# A minibinder against 6,7-dimethyl-8-ribityllumazine synthase

Target, from Nitrosomonadales: MQELEKNLNGNGLRIGMVQSRFNPEVCEGLMASCRAELVRLGVSDDDITLATVPGALEIPVALLHMADSEKYDALIALGAVIRGDTYHFEVVSNESARGVNDVQLACGVPIANAILTTDTDDQALARISIKGAEAAQAAIEMANLLRELA

Starting binder: NPPLNLTEEEFIENTARIYLSKEGRLWFRFKFGLVYSQEELEEQGYSAKFLIDHAEAYLKARQ

Folding the sequences together gives this model.
């Protein structure tokens, strides 16, 4: 049995990020944590592209256009849906996640999903550091894996 | 979160953003991308007075 090795080397990868502007304290923190981890793992900051959108429901269409451009090796969704905000929590949470997955499968570009869904602000804020970094790691790992599977 | 090991001067210099949550808790984000609650920072040895004074100065400057 040959096992393909996990590869977190970000050198040479082009990363697209889509950040929701709703709950901006959380989303900006997610972006900052994710960007720092991408750079730490070798992604050039000049090869990271950020687009912002009004809310989590707008993330999938922006990702679709990025994926169709063929400019990116992986994409990252950054958002925060907190129960009791201006959107119906369950609808936004479920449909944004489904939309992200639909784009990933339709286009064959890996998309790390860091759209947080929590009951409180504090729950979301406590998760920024780890979830931002995990999204960067997942994007890099999947970009490298899919190149090997091709 | 890892220990910061920052002096109070370095803490201030490396602060990117401070927010007050709806639940009334202070959160500190640093330029290197990590986010700490006030409680976490107190456990690391930063005084409540330092943290509150820094947060008040930060929030006043952004009015």
């Amino acid at each position: 049995m040959q096992e393909l090795e996990k590869n977190l080397n970000g050198n040479g990868l082009r990363i697209g990020m889509v950040q929701s502007r709703f709950n901006p304290e959380v989303c900006e923190g997610l972006m900052a944590s994710c960007r720092a981890e991408l750079v730490r793992l070798g992604v050039s900051d000049d090869d990271i592209t950020l687009a912002t959108v009004p809310g989590a429901l707008e993330i999938p269409v922006a990702l679709l256009h990025m994926a169709d451009s063929e400019k990116y090796d992986a994409l990252i969704a950054l958002g925060a849906v907190i129960r009791g905000d201006t959107y119906h929590f369950e609808v936004v949470s479920n449909e944004s996640a489904r939309g992200v997955n639909d784009v990933q499968l339709a286009c064959g570009v890996p998309i790390a999903n860091a759209i947080l869904t929590t009951d409180t602000d504090d729950q979301a804020l406590a998760r920024i550091s780890i979830k931002g970094a995990e999204a960067a790691q997942a994007a890099i790992e999947m970009a490298n894996l899919l190149r090997e599977l091709a | 979160n890892p220990p910061l090991n920052l002096t109070e001067e370095e803490f201030i210099e490396n602060t990117a953003r401070i927010y007050l949550s709806k639940e009334g808790r202070l959160w500190f984000r640093f330029k290197f991308g990590l986010v700490y609650s006030q409680e976490e920072l107190e456990e690391q040895g930063y005084s409540a007075k330092f943290l509150i004074d820094h947060a008040e100065a930060y929030l006043k400057a952004r009015q």

All structures and outcomes here are computed predictions, not measurements.

## The N-terminus and the sheet

The first variant, P3K, changes a binder loop proline that has no lasting contact with the target. The prediction is essentially unchanged, and the starting design remains the running best. The lysine finds no partner either.

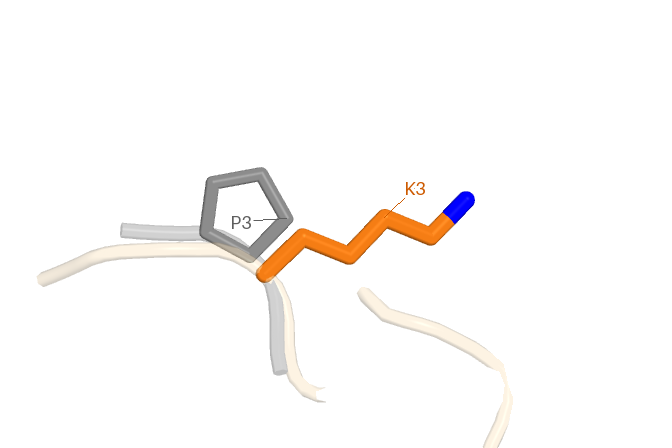
P3K, with no target residue near enough to draw; close-ups show old side chains in gray, new ones in orange and target residues in blue. Only one of the repeated predictions is pictured each time, with dashes for its possible hydrogen bonds; the text follows the consensus of the predictions, so the two can differ.

Next come Y19R, W27Y and F32D together. On strand 1, Y19 lies against target E25 and L125 and hydrogen-bonds to the E25 backbone. On strand 2, W27 covers target D122, L125 and A126 and hydrogen-bonds to D122, while loop residue F32 grazes target A36. The variant comes out behind in the prediction. The pose shifts: R19 forms salt bridges with target E25 and D121, Y27 loses D122, and D32 brushes target A32. The new charge pairs apparently fail to repay the lost aromatic contacts, though no mutation can be singled out.

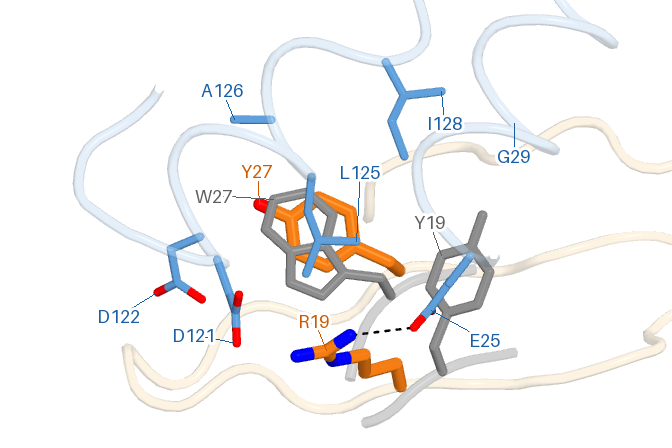
W27Y and Y19R near target E25, D121, D122 and L125.

S21K replaces a strand 1 serine that hydrogen-bonds to target D122. It is expected to hurt badly, and no reliable pose emerges. Lysine might seem suited to an acidic patch, but this spot probably needs a short hydrogen-bonding side chain.

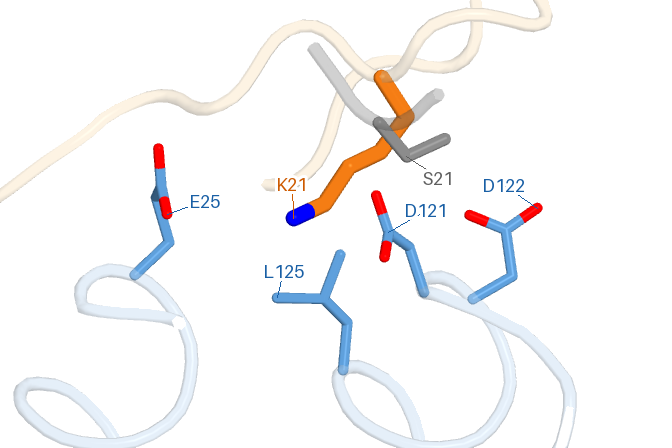
S21K overlaid on the earlier pose, near target D121 and D122.

R17K, F32P and V35R alter a strand 1 salt bridge to target E28, the light touch on target A36, and a strand 3 valine that sits against target I128 with its backbone bonded to S129. The variant falls far behind in the prediction, with no convincing placement. Arginine may fit poorly against I128, or proline may distort the loop.

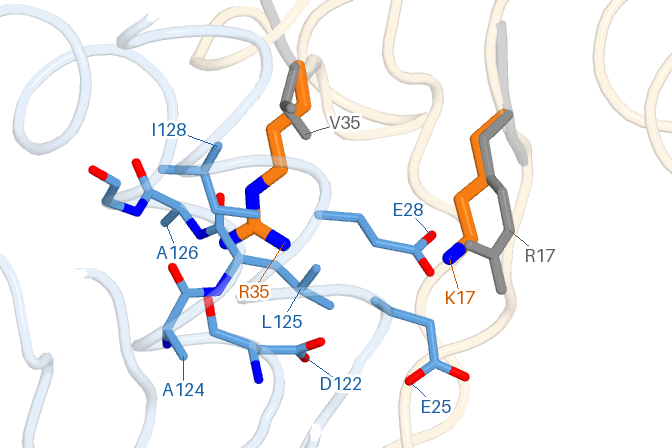
V35R and R17K overlaid on the earlier pose, near target E25, E28 and I128.

## Around target E25 and L125

Y19R now appears alone, removing the ring that rests on target E25 and L125. It is expected to hurt greatly, and the binder has no dependable pose. Even beside a glutamate, a flexible positive side chain seems a poor substitute for that ring.

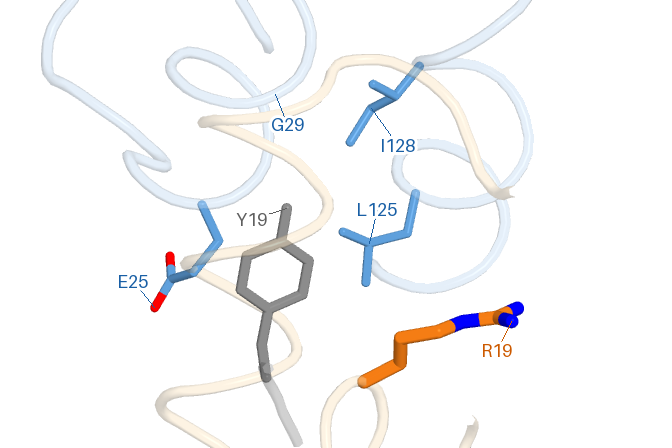
Y19R overlaid on the earlier pose, near target E25 and L125.

R17M changes the arginine paired with target E28. It comes out ahead in the prediction and becomes the running best. M17 lies against target E25, and binder Y19 moves its hydrogen bond from the E25 backbone to target D121. An exposed salt bridge is often worth little, so covering the carbon stem of E25 may be the better trade.

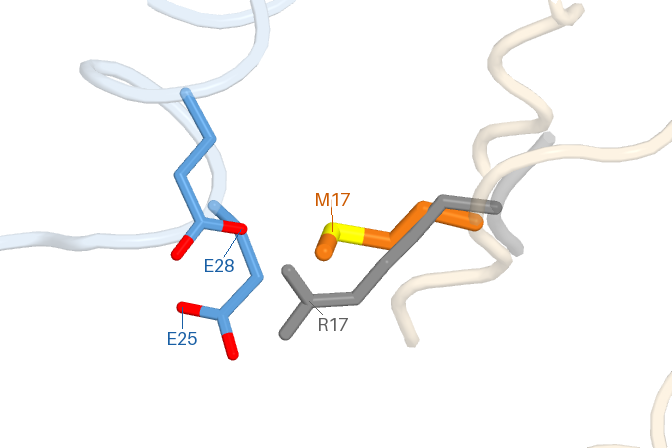
R17M beside target E25 and E28.

R29F changes a strand 2 arginine resting on target G29 and A32, and K49E a helix 3 lysine with no regular target contact. The pair is expected to help, and both are carried forward. F29 reaches target E25, G29, L125 and I128, while E49 stays off the interface. A ring filling this largely nonpolar patch is the likely explanation, although it is not tested separately.

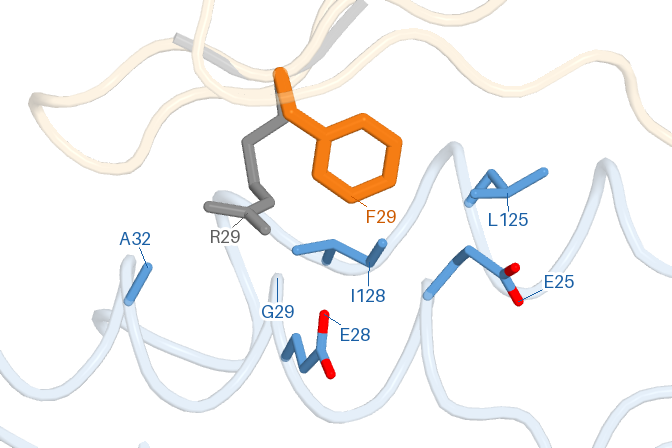
R29F among target E25, G29, L125 and I128.

Y19N shortens the tyrosine that now spans target E25, L125 and D121. The variant lands far behind in the prediction, without a trustworthy pose. Asparagine can hydrogen-bond but presumably lacks the reach and the broad face.

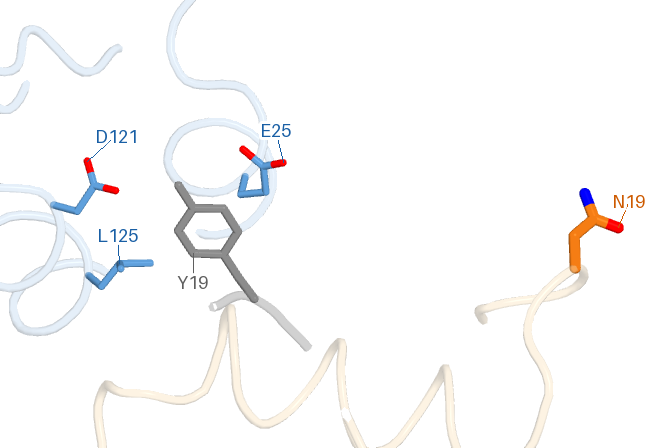
Y19N overlaid on the earlier pose, near target E25, D121 and L125.

N1Q lengthens the binder's terminal residue, which just brushes target S129. With it come L6Y in a loop and H54F in helix 3, neither site in steady contact. The variant comes out ahead in the prediction and is the new running best. Q1 rests on target S129 and hydrogen-bonds to it, the backbone of binder G33 also bonds to S129, and binder F32 settles on target A36, while F29 leaves target G29. Y6 and F54 still have no steady partner, so any contribution from them is probably indirect.

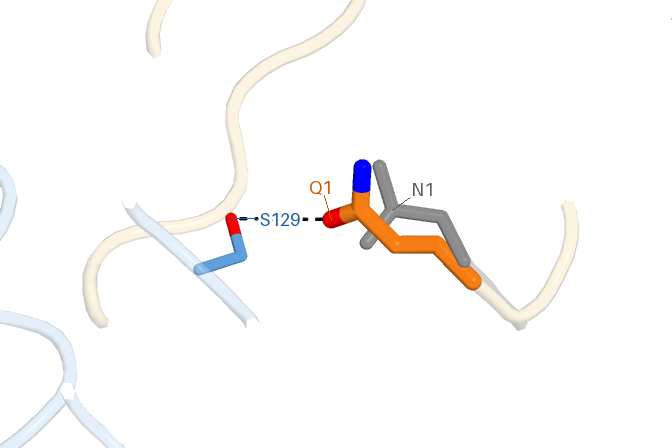
N1Q beside target S129.

## The hairpin at target D121 and D122

Y19R, E23L and R25N are combined. Y19 spans target E25, L125 and D121. Loop residue E23 lies on target T120, D121 and D122, bonding to the aspartates' backbone despite the like charges, and R25 on strand 2 forms a salt bridge with D122. The combination is expected to hurt severely. In a shifted pose, R19 turns to target E25 and E28, L23 scarcely meets D122, N25 has no steady partner, and binder Q1 loses its bond to S129. Y19R's showing on its own makes it the main suspect.

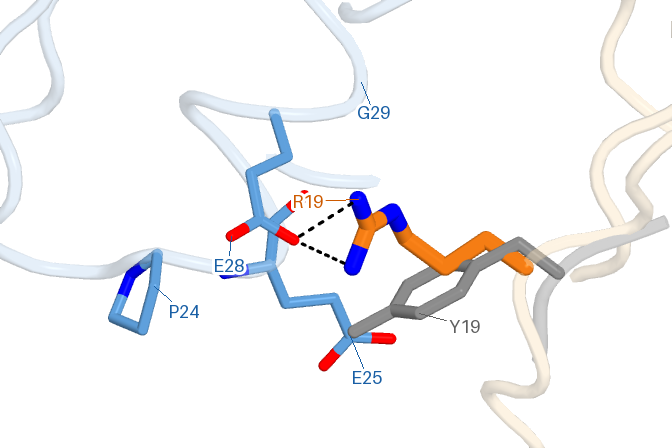
Y19R near target E25 and E28, with the old binder overlaid on the new pose.

K22F, E23R and V35T change the loop lysine that lies on target D121 and bonds to it through its backbone, the glutamate on target T120 to D122, and the valine against target I128. The variant drops far behind in the prediction and yields no credible pose. Reversing E23's charge does not save the combination, perhaps because the turn is disturbed or threonine is too polar for I128.

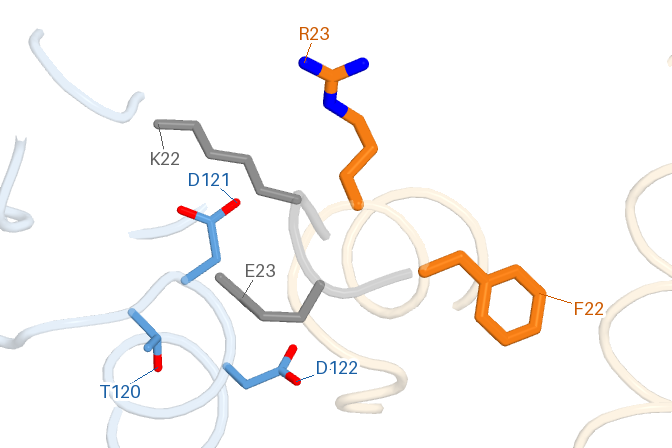
E23R and K22F overlaid on the earlier pose, near target T120, D121 and D122.

Y19L puts an aliphatic side chain in place of the tyrosine on target E25, L125 and D121. This is expected to hurt heavily, and no placement is reliable. Hydrophobicity alone seems insufficient; the position probably needs the ring, its hydroxyl or both.

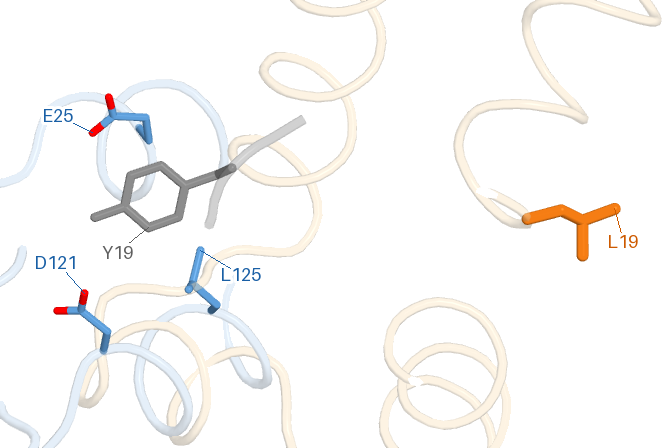
Y19L overlaid on the earlier pose, near target E25, D121 and L125.

## The rim of the interface

Q1M, E23A and F29L alter the hydrogen bond to target S129, the contacts with target T120 to D122, and the ring on target E25, L125 and I128. The prediction stays about level, and the running best stands. M1 still meets S129, A23 only skims D122, and L29 keeps just L125. Binder F32 leaves target A36, while Y19 adds packing against D121. Relief of repulsion at position 23 may offset the losses, or those contacts may matter less than they appear to.

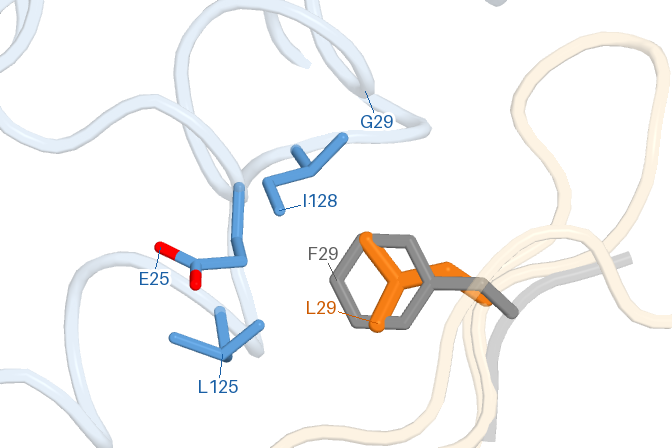
F29L near target E25, L125 and I128.

Q1K changes the glutamine bonded to target S129, alongside P3K and, in helix 3, L59F, both at sites without steady contact. The variant comes out ahead in the prediction, and all three mutations join the running best. K1 rests on S129 without the hydrogen bond, and K3 and F59 gain no partners. The contacts do not explain this improvement.

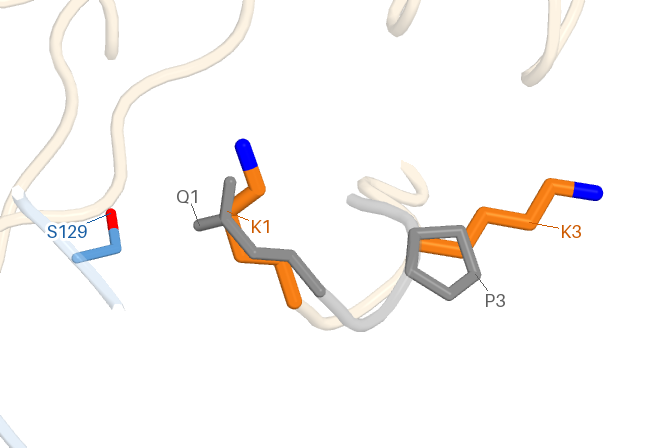
Q1K and P3K, with target S129.

M17L, R25N and F32M change the residues on target E25, D122 and A36, respectively. The predicted result is about even, so they are not kept. L17 and M32 take over the same packing, and N25 stays on D122 with a hydrogen bond replacing the salt bridge. Each substitute seems able to do its predecessor's job.

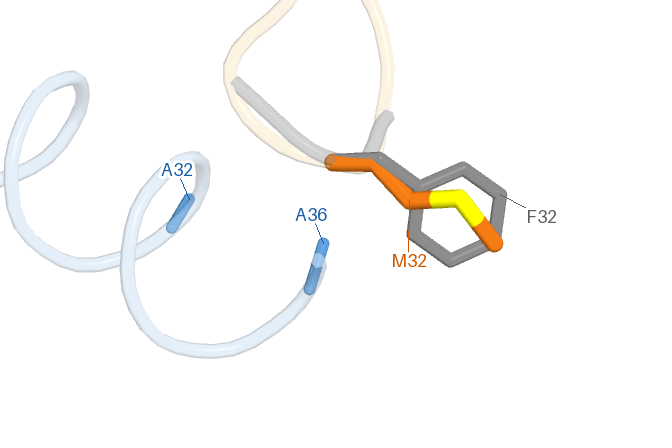
F32M beside target A32 and A36.

S21V and K22N replace the serine that touches target D121 and bonds to D122, and the lysine lying on D121. The pair is expected to hurt greatly and gives no settled pose. Valine, like lysine earlier, lacks serine's hydroxyl, which may be the cause, though K22N could contribute.

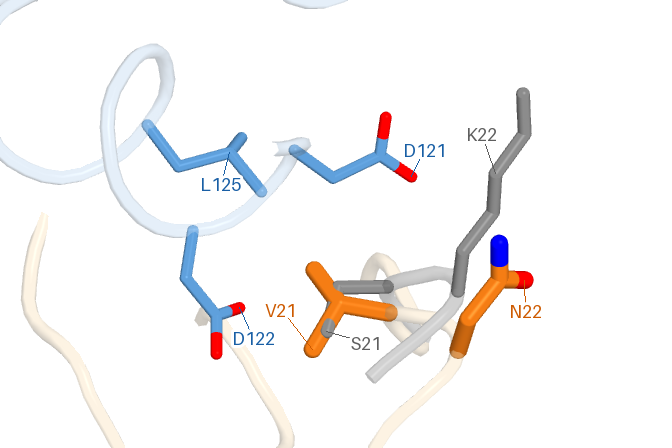
S21V and K22N overlaid on the earlier pose, near target D121 and D122.

E23D shortens the glutamate lying on target T120 to D122. It makes little difference in the prediction and is not adopted. D23 loses the packing and hydrogen bonds while remaining near the like charge of D122, and binder S21 no longer rests on D121. E23's contacts therefore look dispensable.

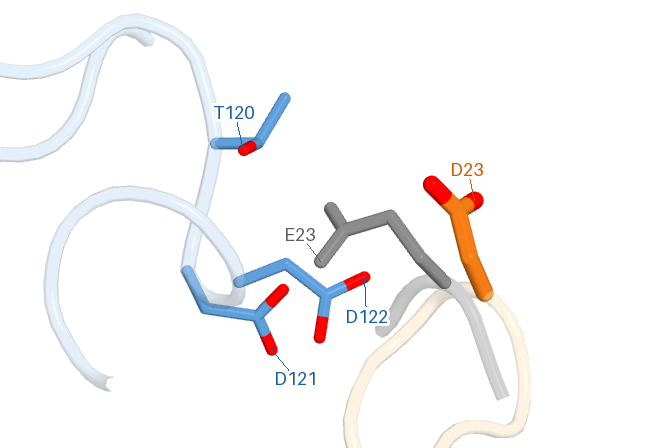
E23D near target T120, D121 and D122.

## What the target wants

The best design overall carries N1K, P3K, L6Y, R17M, R29F, K49E, H54F and L59F. It comes out far ahead of the start in the prediction, with a confidently modelled interface.

Final binder: KPKLNYTEEEFIENTAMIYLSKEGRLWFFFKFGLVYSQEELEEQGYSAEFLIDFAEAYFKARQ

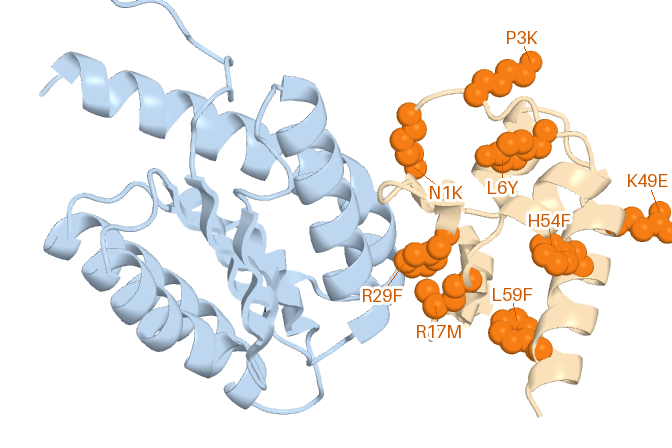
The final complex, with the target pale blue, the binder pale orange and side chains that differ from the start as orange spheres.

The predictions favor tyrosine at binder position 19, bridging target E25, L125 and D121, and serine at 21, bonded to target D122. They favor an uncharged, hydrophobic side chain at 17 against target E25. A nonpolar residue also seems to suit position 29 by target L125, and 32 by target A36. Binder W27 over D122, L125 and A126, K22 on D121, and V35 against I128 look worth keeping, although each was changed only alongside other mutations. Positions 1, 23 and 25 appear more tolerant.

The main thing to avoid is trading a close fit for charge. This surface is acidic, yet arginine at 19 and lysine at 21 are each expected to hurt badly, while giving up the salt bridge at 17 for methionine is expected to help.